# A minibinder against a Sneathia uracil-DNA glycosylase family protein

A single tyrosine, surrounded by side chains from two binder helices, distinguished the site on this target, a uracil-DNA glycosylase family protein from Sneathia. The binder was a 74-residue minibinder. All structures and binding effects described here were inferred by computation, not observed.

Target sequence: MWEELETDIKIYAQNVPLFGEGNKNAKILILFDHPTKEMNDVRQIRVGKEYDVLKTIFEYVGIDIKDCYYTLLVKYYIPNLIEDSVRKESMKYLLKEIYLVDPDYIICIGEEIFNYIYKYYTKKREENKLLVDISQSIGNIYELKGMKIVPMYDMYKIKNLKKIEKQKIVDVLKGITK

Starting binder: MEKVSYEDLSPDAKIAFELAEKAFLAGEPTAELAFDTLAEFVFPLEEYERKFLDYALQHSKSEGLKEAARRYMQ

Backbone model:
């Protein structure tokens, strides 16, 4: 099952693939939209400033970072703007990953991935256009197909957040540890 | 600067101090980034953030953490 998924990812990827990392039985799945250049250069998801900031926040709120599963929607590095057609092609592999991990929560890191996941699981086009700015979604948990989806800013935007927005992040993350 | 005891820290500020202190004492190359992140999230009021910084200055066993706290106050 995991071996078949890994084989299928190797075939679909148009560059060296990045496979999911961490606890394959995790309650919390951390989802990025696509690899950064640094992730691609090191061939790992859990690298760089973005991961280091995320690690610190998780430790602060009581999420065990060793007890998470980390993955990406798009499994390979693309240096240019990523088209939604690539995201659509990638979804079947992510869905298999989610099935195998069976998490309780999916934390979407960044606006791009949260909006895409929300659009994918909501069936009405007009409702799919409601989430233009992630700031209206932070602090909420969205129940979609029996999963709890948690929108989160990417770690480069956290420094510029208002204190009330930072508090919403802390409160929602503390809530999922209980 | 008023003296700050550990008991003056909120529960969240205690966690933030212990995480920062541990990172600096361990010599972690990411210790300063961890401190900056924790300081941004030690909420909610300037009073609690200031007590966290003052406590670190007064009680940290790490000169690195003390320097980071001084720098953050600038």

The tyrosine, target Y60, met D12, I15, A16 and L19 of binder helix 1 and L38 and F41 of helix 2. Binder L33, T37 and F41 covered a largely nonpolar surface that included target V53, I57, I158 and V170. Binder D12 and E40 formed salt bridges with target K174 and K166, respectively. Each variant was made from the best binder so far, called the template.

Variant 1. In predicted binding, D36E+R71K was an improvement over the starting design. Neither position, in helix 2 and helix 4 respectively, held a lasting contact with the target before or after, and both mutations conserved charge. The contacts did not explain the gain. This variant became the template.

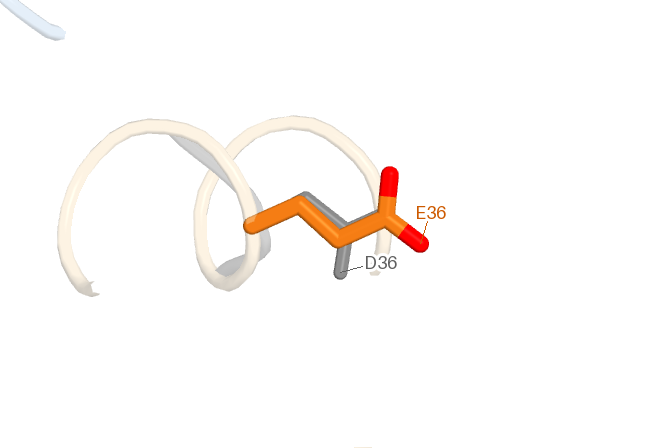
D36E, with the old side chain in gray and the new in orange; target residues, blue in other close-ups, are too distant to appear. Here and below, any dashes link polar atoms that lie close in one sampled model; the text follows the consensus of the predictions, so the two can differ.

Variant 2. A13G+A34K+P44K was predicted to leave the binder holding the target far less tightly. Position 13 in helix 1 stayed clear of the target. In helix 2, A34 had only grazed target T56, whereas K34 lay against it and paired with target E59, and in the following loop K44 reached target Q167. Binder D12 gained a hydrogen bond to target Y60, but A16 lost that ring and T37 lost target I57. New polar contacts may have come at the expense of fit. The template was retained.

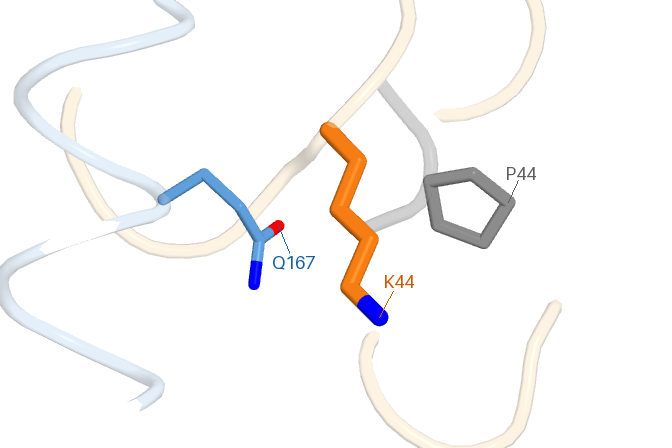
P44K beside target Q167.

Variant 3. A34K+P44K, set against the template, was computed to be far weaker. K34 again paired with target E59, the same changes followed at binder D12, A16 and T37, and K44 merely brushed target K163 and K166. The previous loss therefore had not required A13G. The lysine pair was discarded.

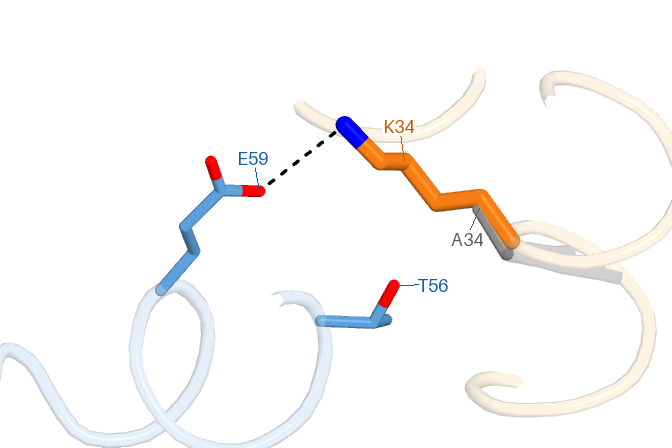
A34K with target T56 and E59.

Variant 4. The A34K+F35L+P44K variant was expected to bind more weakly than the template and was dropped. The lysines behaved as in variant 3, and binder A16 again left target Y60. The penalty was smaller with F35L, although neither side chain at this helix 2 position engaged the target. Binder T37 kept its contact with target I57, so the leucine may have helped the helix settle.

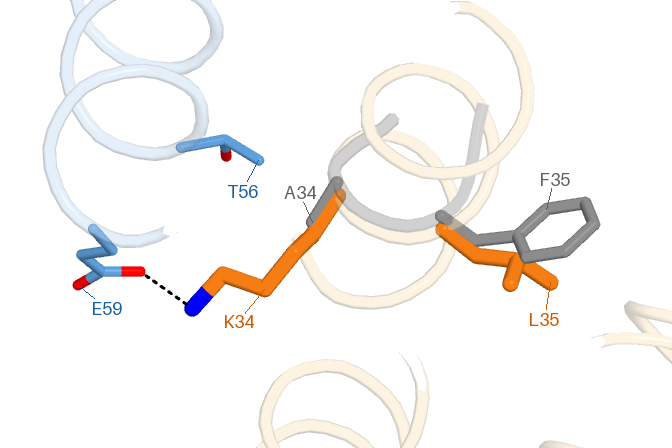
A34K+F35L with target T56 and E59.

Variant 5. In modelled binding, D12Q+T37Y was a large step backward, and the template stood. D12 had touched target Y60 and paired with K174, while T37 had rested against target T56 and I57. The variant could not be placed reliably, so its contacts were unknown. Loss of the negative charge, crowding by a ring in place of a small threonine, or both could have been responsible.

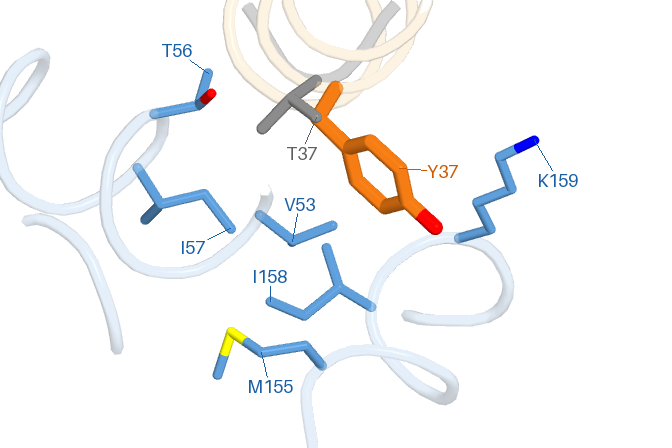
T37Y among target V53, T56, I57 and I158.

Variant 6. By prediction, P44K+L45E left the binder holding the target more tightly. In the loop after helix 2, P44 had made no lasting contact, whereas K44 lay along target Q167 and formed a salt bridge with target D171. E45 gave up the leucine's contact with target K163. Binder D12 gained a hydrogen bond to target Y60, and A16 lost touch with that ring. The new ion pair plausibly helped, though neither mutation was tested alone. Since K44 was tolerated here, A34K became the likelier cause of the losses in variants 2 to 4. This variant became the template.

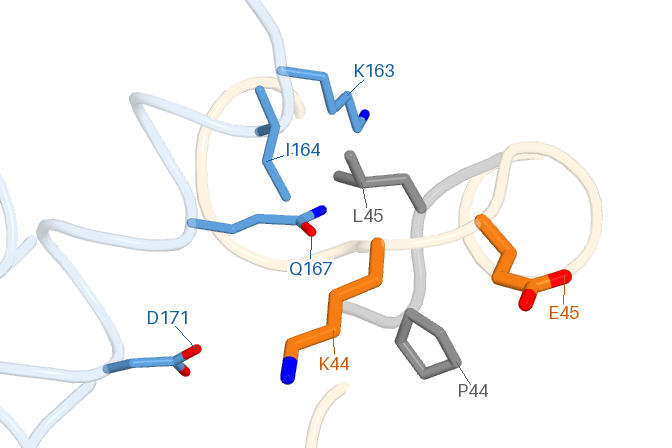
P44K+L45E with target K163, I164, Q167 and D171.

Variant 7. Against the template, A13G+E18D+D54A was computed to be stronger. Positions 13 and 18 in helix 1 and position 54 in helix 3 had no persistent target partner in either form, so the contacts offered no explanation. All three mutations were carried into the new template.

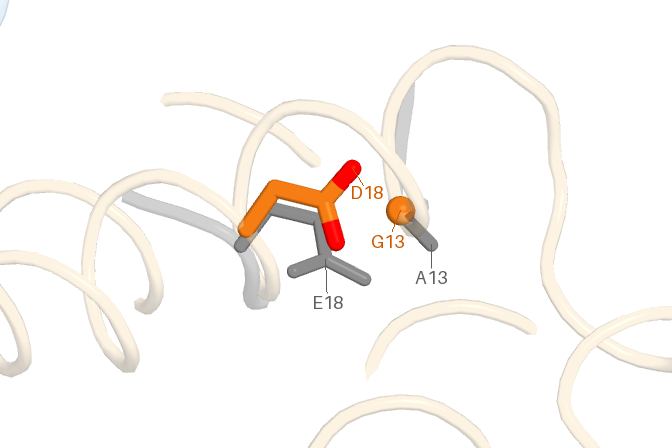
A13G+E18D, with no target residue near enough to be drawn.

Variant 8. The V42A+F43I variant was expected to bind far more weakly than the template. At the end of helix 2, A42 still touched target Y60, and loop residue 43 kept its backbone hydrogen bond to target K163. Binder K44, however, lost its salt bridge with target D171. The smaller side chains may have supported the loop less well, and both were rejected.

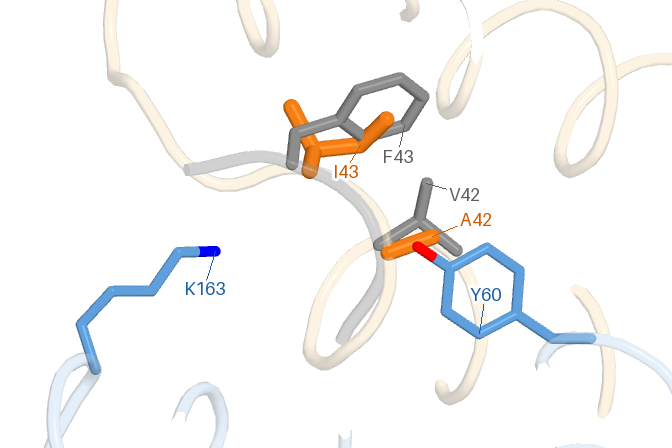
V42A+F43I with target Y60 and K163.

Variant 9. In predicted binding, L33M+T37K was a large step backward and was not kept. In helix 2, L33 had covered target K49 and V53, and T37 had nestled among target V53, T56 and I57. No dependable arrangement of the complex emerged. Burying a long, charged lysine there would be costly, and variant 5 was also consistent with limited room at position 37, but the methionine could have contributed.

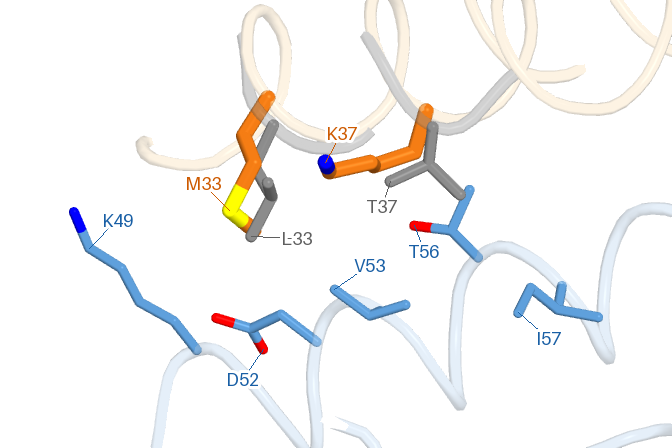
L33M+T37K with target K49, D52, V53, T56 and I57.

Variant 10. F41M+F43D was predicted to loosen the binder's hold. The F41 ring had reached target I57, I158, K166 and V170; methionine touched target Y60 but let go of I158 and V170. D43 lost the backbone hydrogen bond to target K163 and made only glancing contacts. Binder A16 regained target Y60, but D12 lost its hydrogen bond to that residue, V42 lost contact with it, and K44 parted from target D171. Reduced nonpolar coverage and a disturbed loop were both plausible causes. The template was unchanged.

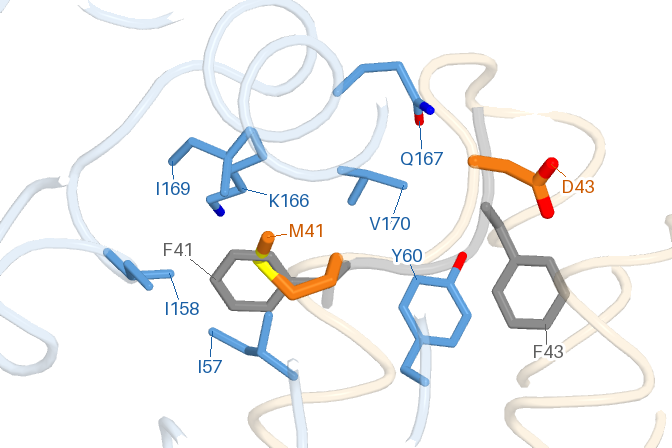
F41M+F43D with target I57, Y60, I158, K166 and V170.

Variant 11. T30R+K44Q, compared with the template, was computed to be weaker. In the loop before helix 2, T30 had touched target D52; arginine formed a salt bridge with it and also reached target G48 and K49. Q44 hydrogen-bonded to target Q167 but, being neutral, lost the ion pair with D171. The new salt bridge apparently did not make up for the old one, though the arginine may have carried its own cost. Neither mutation was kept.

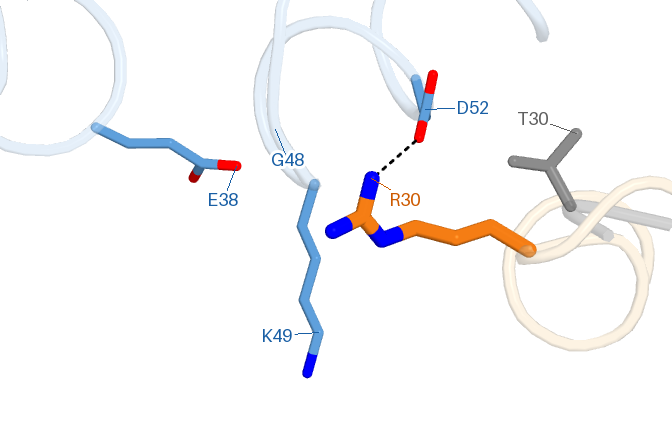
T30R with target E38, G48, K49 and D52.

Variant 12. The D12L+T30Y variant was expected to bind far more weakly and was set aside. Its position on the target was uncertain. Leucine could reproduce neither the aspartate's hydrogen bond to target Y60 nor its salt bridge with target K174, a plausible reason for the loss, although the bulky tyrosine replacing T30 beside target D52 could also have mattered.

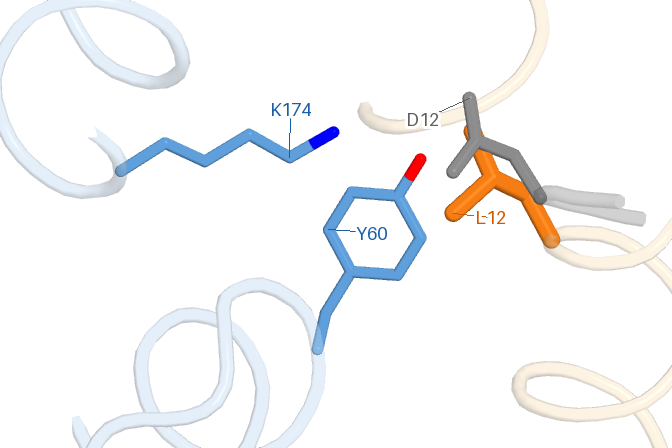
D12L with target Y60 and K174.

Variant 13. In modelled binding, D12L+L33R+F43V fell far behind the template, which remained in place. No trustworthy complex was obtained. Besides removing the polar contacts of D12, the mutations put a positive charge where L33 had met target K49 and V53, inviting repulsion, and shrank the loop residue whose backbone had bonded to target K163. Their effects could not be separated.

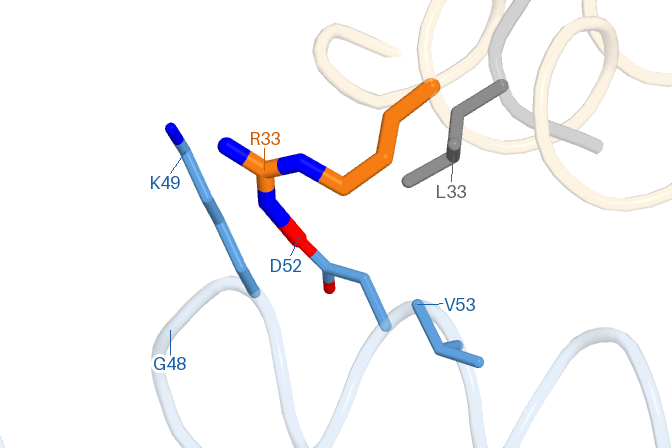
L33R with target G48, K49, D52 and V53.

Variant 14. A34K+K44P+L65M was predicted to leave the binder less tightly bound and was not adopted. K34 again lay against target T56 and paired with E59. The restored P44 only skimmed target Q167 and lost the salt bridge with D171, while position 65 in helix 4 stayed out of the interface. As in variant 11, an ion pair elsewhere seemed a poor exchange for that of K44.

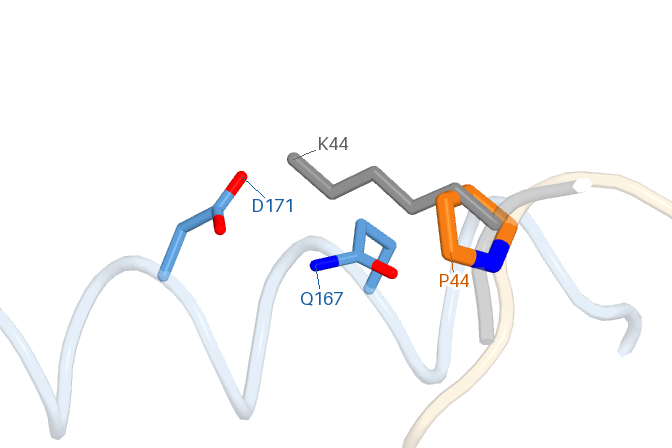
K44P with target Q167 and D171.

Variant 15. Relative to the template, L33Y+A34T was computed to be far weaker. Y33 met target K49 and V53 as leucine had, and T34, like alanine, scarcely reached target T56. The unchanged partners did not explain the loss, though this part of helix 2 may have tolerated extra bulk poorly. The template was retained.

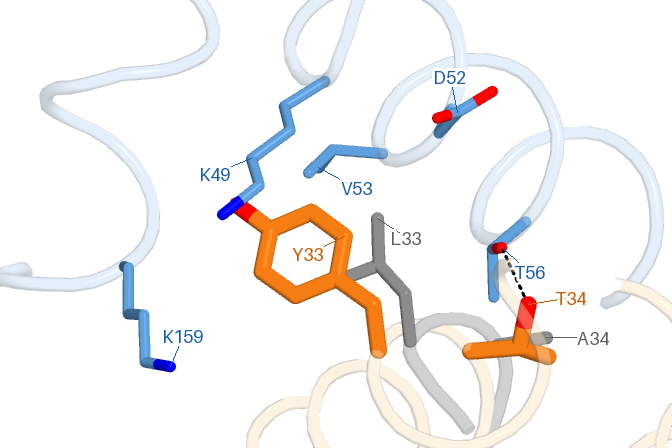
L33Y+A34T with target K49, D52, V53, T56 and K159.

Variant 16. The D12L+T37L+F41I variant was expected to bind far more weakly than the template and was discarded. Its binding geometry was unresolved. It removed the polar links to target Y60 and K174, enlarged the residue facing target V53, T56 and I57, and replaced the ring that had reached target I158 and V170. Hydrophobicity alone was apparently no substitute for matching shape and charge.

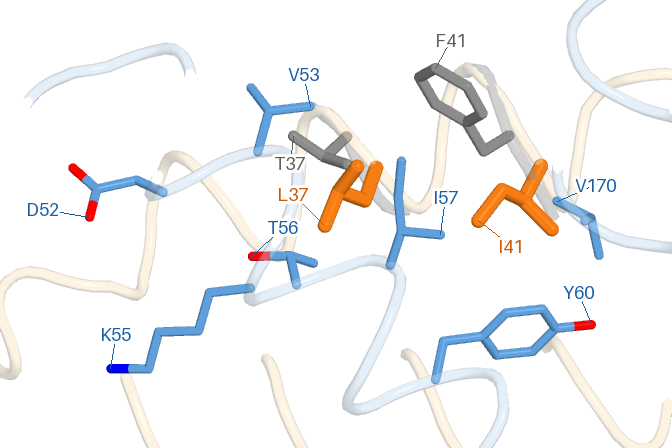
T37L+F41I, laid onto the template's pose, with target V53, T56, I57, Y60 and V170.

The best design was variant 7, which carried A13G+E18D+D36E+P44K+L45E+D54A+R71K and was predicted to bind far better than the starting design. Its interface was modelled with confidence and also included a salt bridge between binder E49 in helix 3 and target K163.

Final binder: MEKVSYEDLSPDGKIAFDLAEKAFLAGEPTAELAFETLAEFVFKEEEYERKFLAYALQHSKSEGLKEAARKYMQ

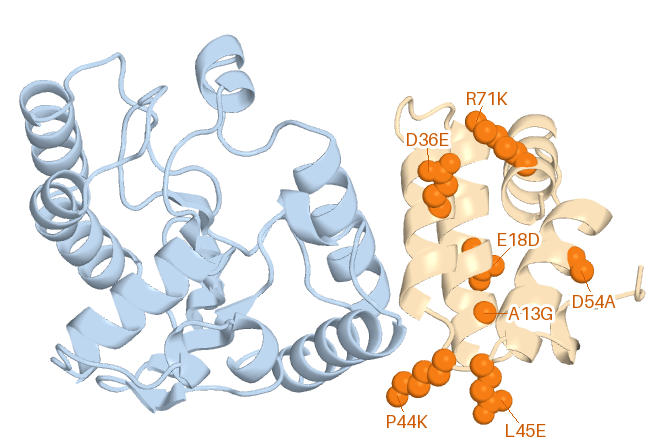
The final complex, with the target in pale blue, the binder in pale orange and side chains that differ from the start as orange spheres.

The predictions favored a binder that surrounded target Y60 with aliphatic side chains (I15, L19, L38 and V42) and offered a carboxylate at position 12 to target Y60 and K174. Along the nonpolar surface they favored leucine at 33, a compact threonine at 37 and an aromatic ring at 41. Around this core, the preferred design paired binder E40, K44 and E49 with target K166, D171 and K163, respectively, and had F43 and E45 flanking the lysine.

The predictions disfavored variants that neutralized binder position 12, enlarged 34 or 37, replaced L33 or F41, shrank 42 and 43, or gave up the K44 salt bridge. Because mutations came in groups, these preferences for individual positions remained inferences. Added salt bridges to target D52 or E59 never accompanied a predicted gain.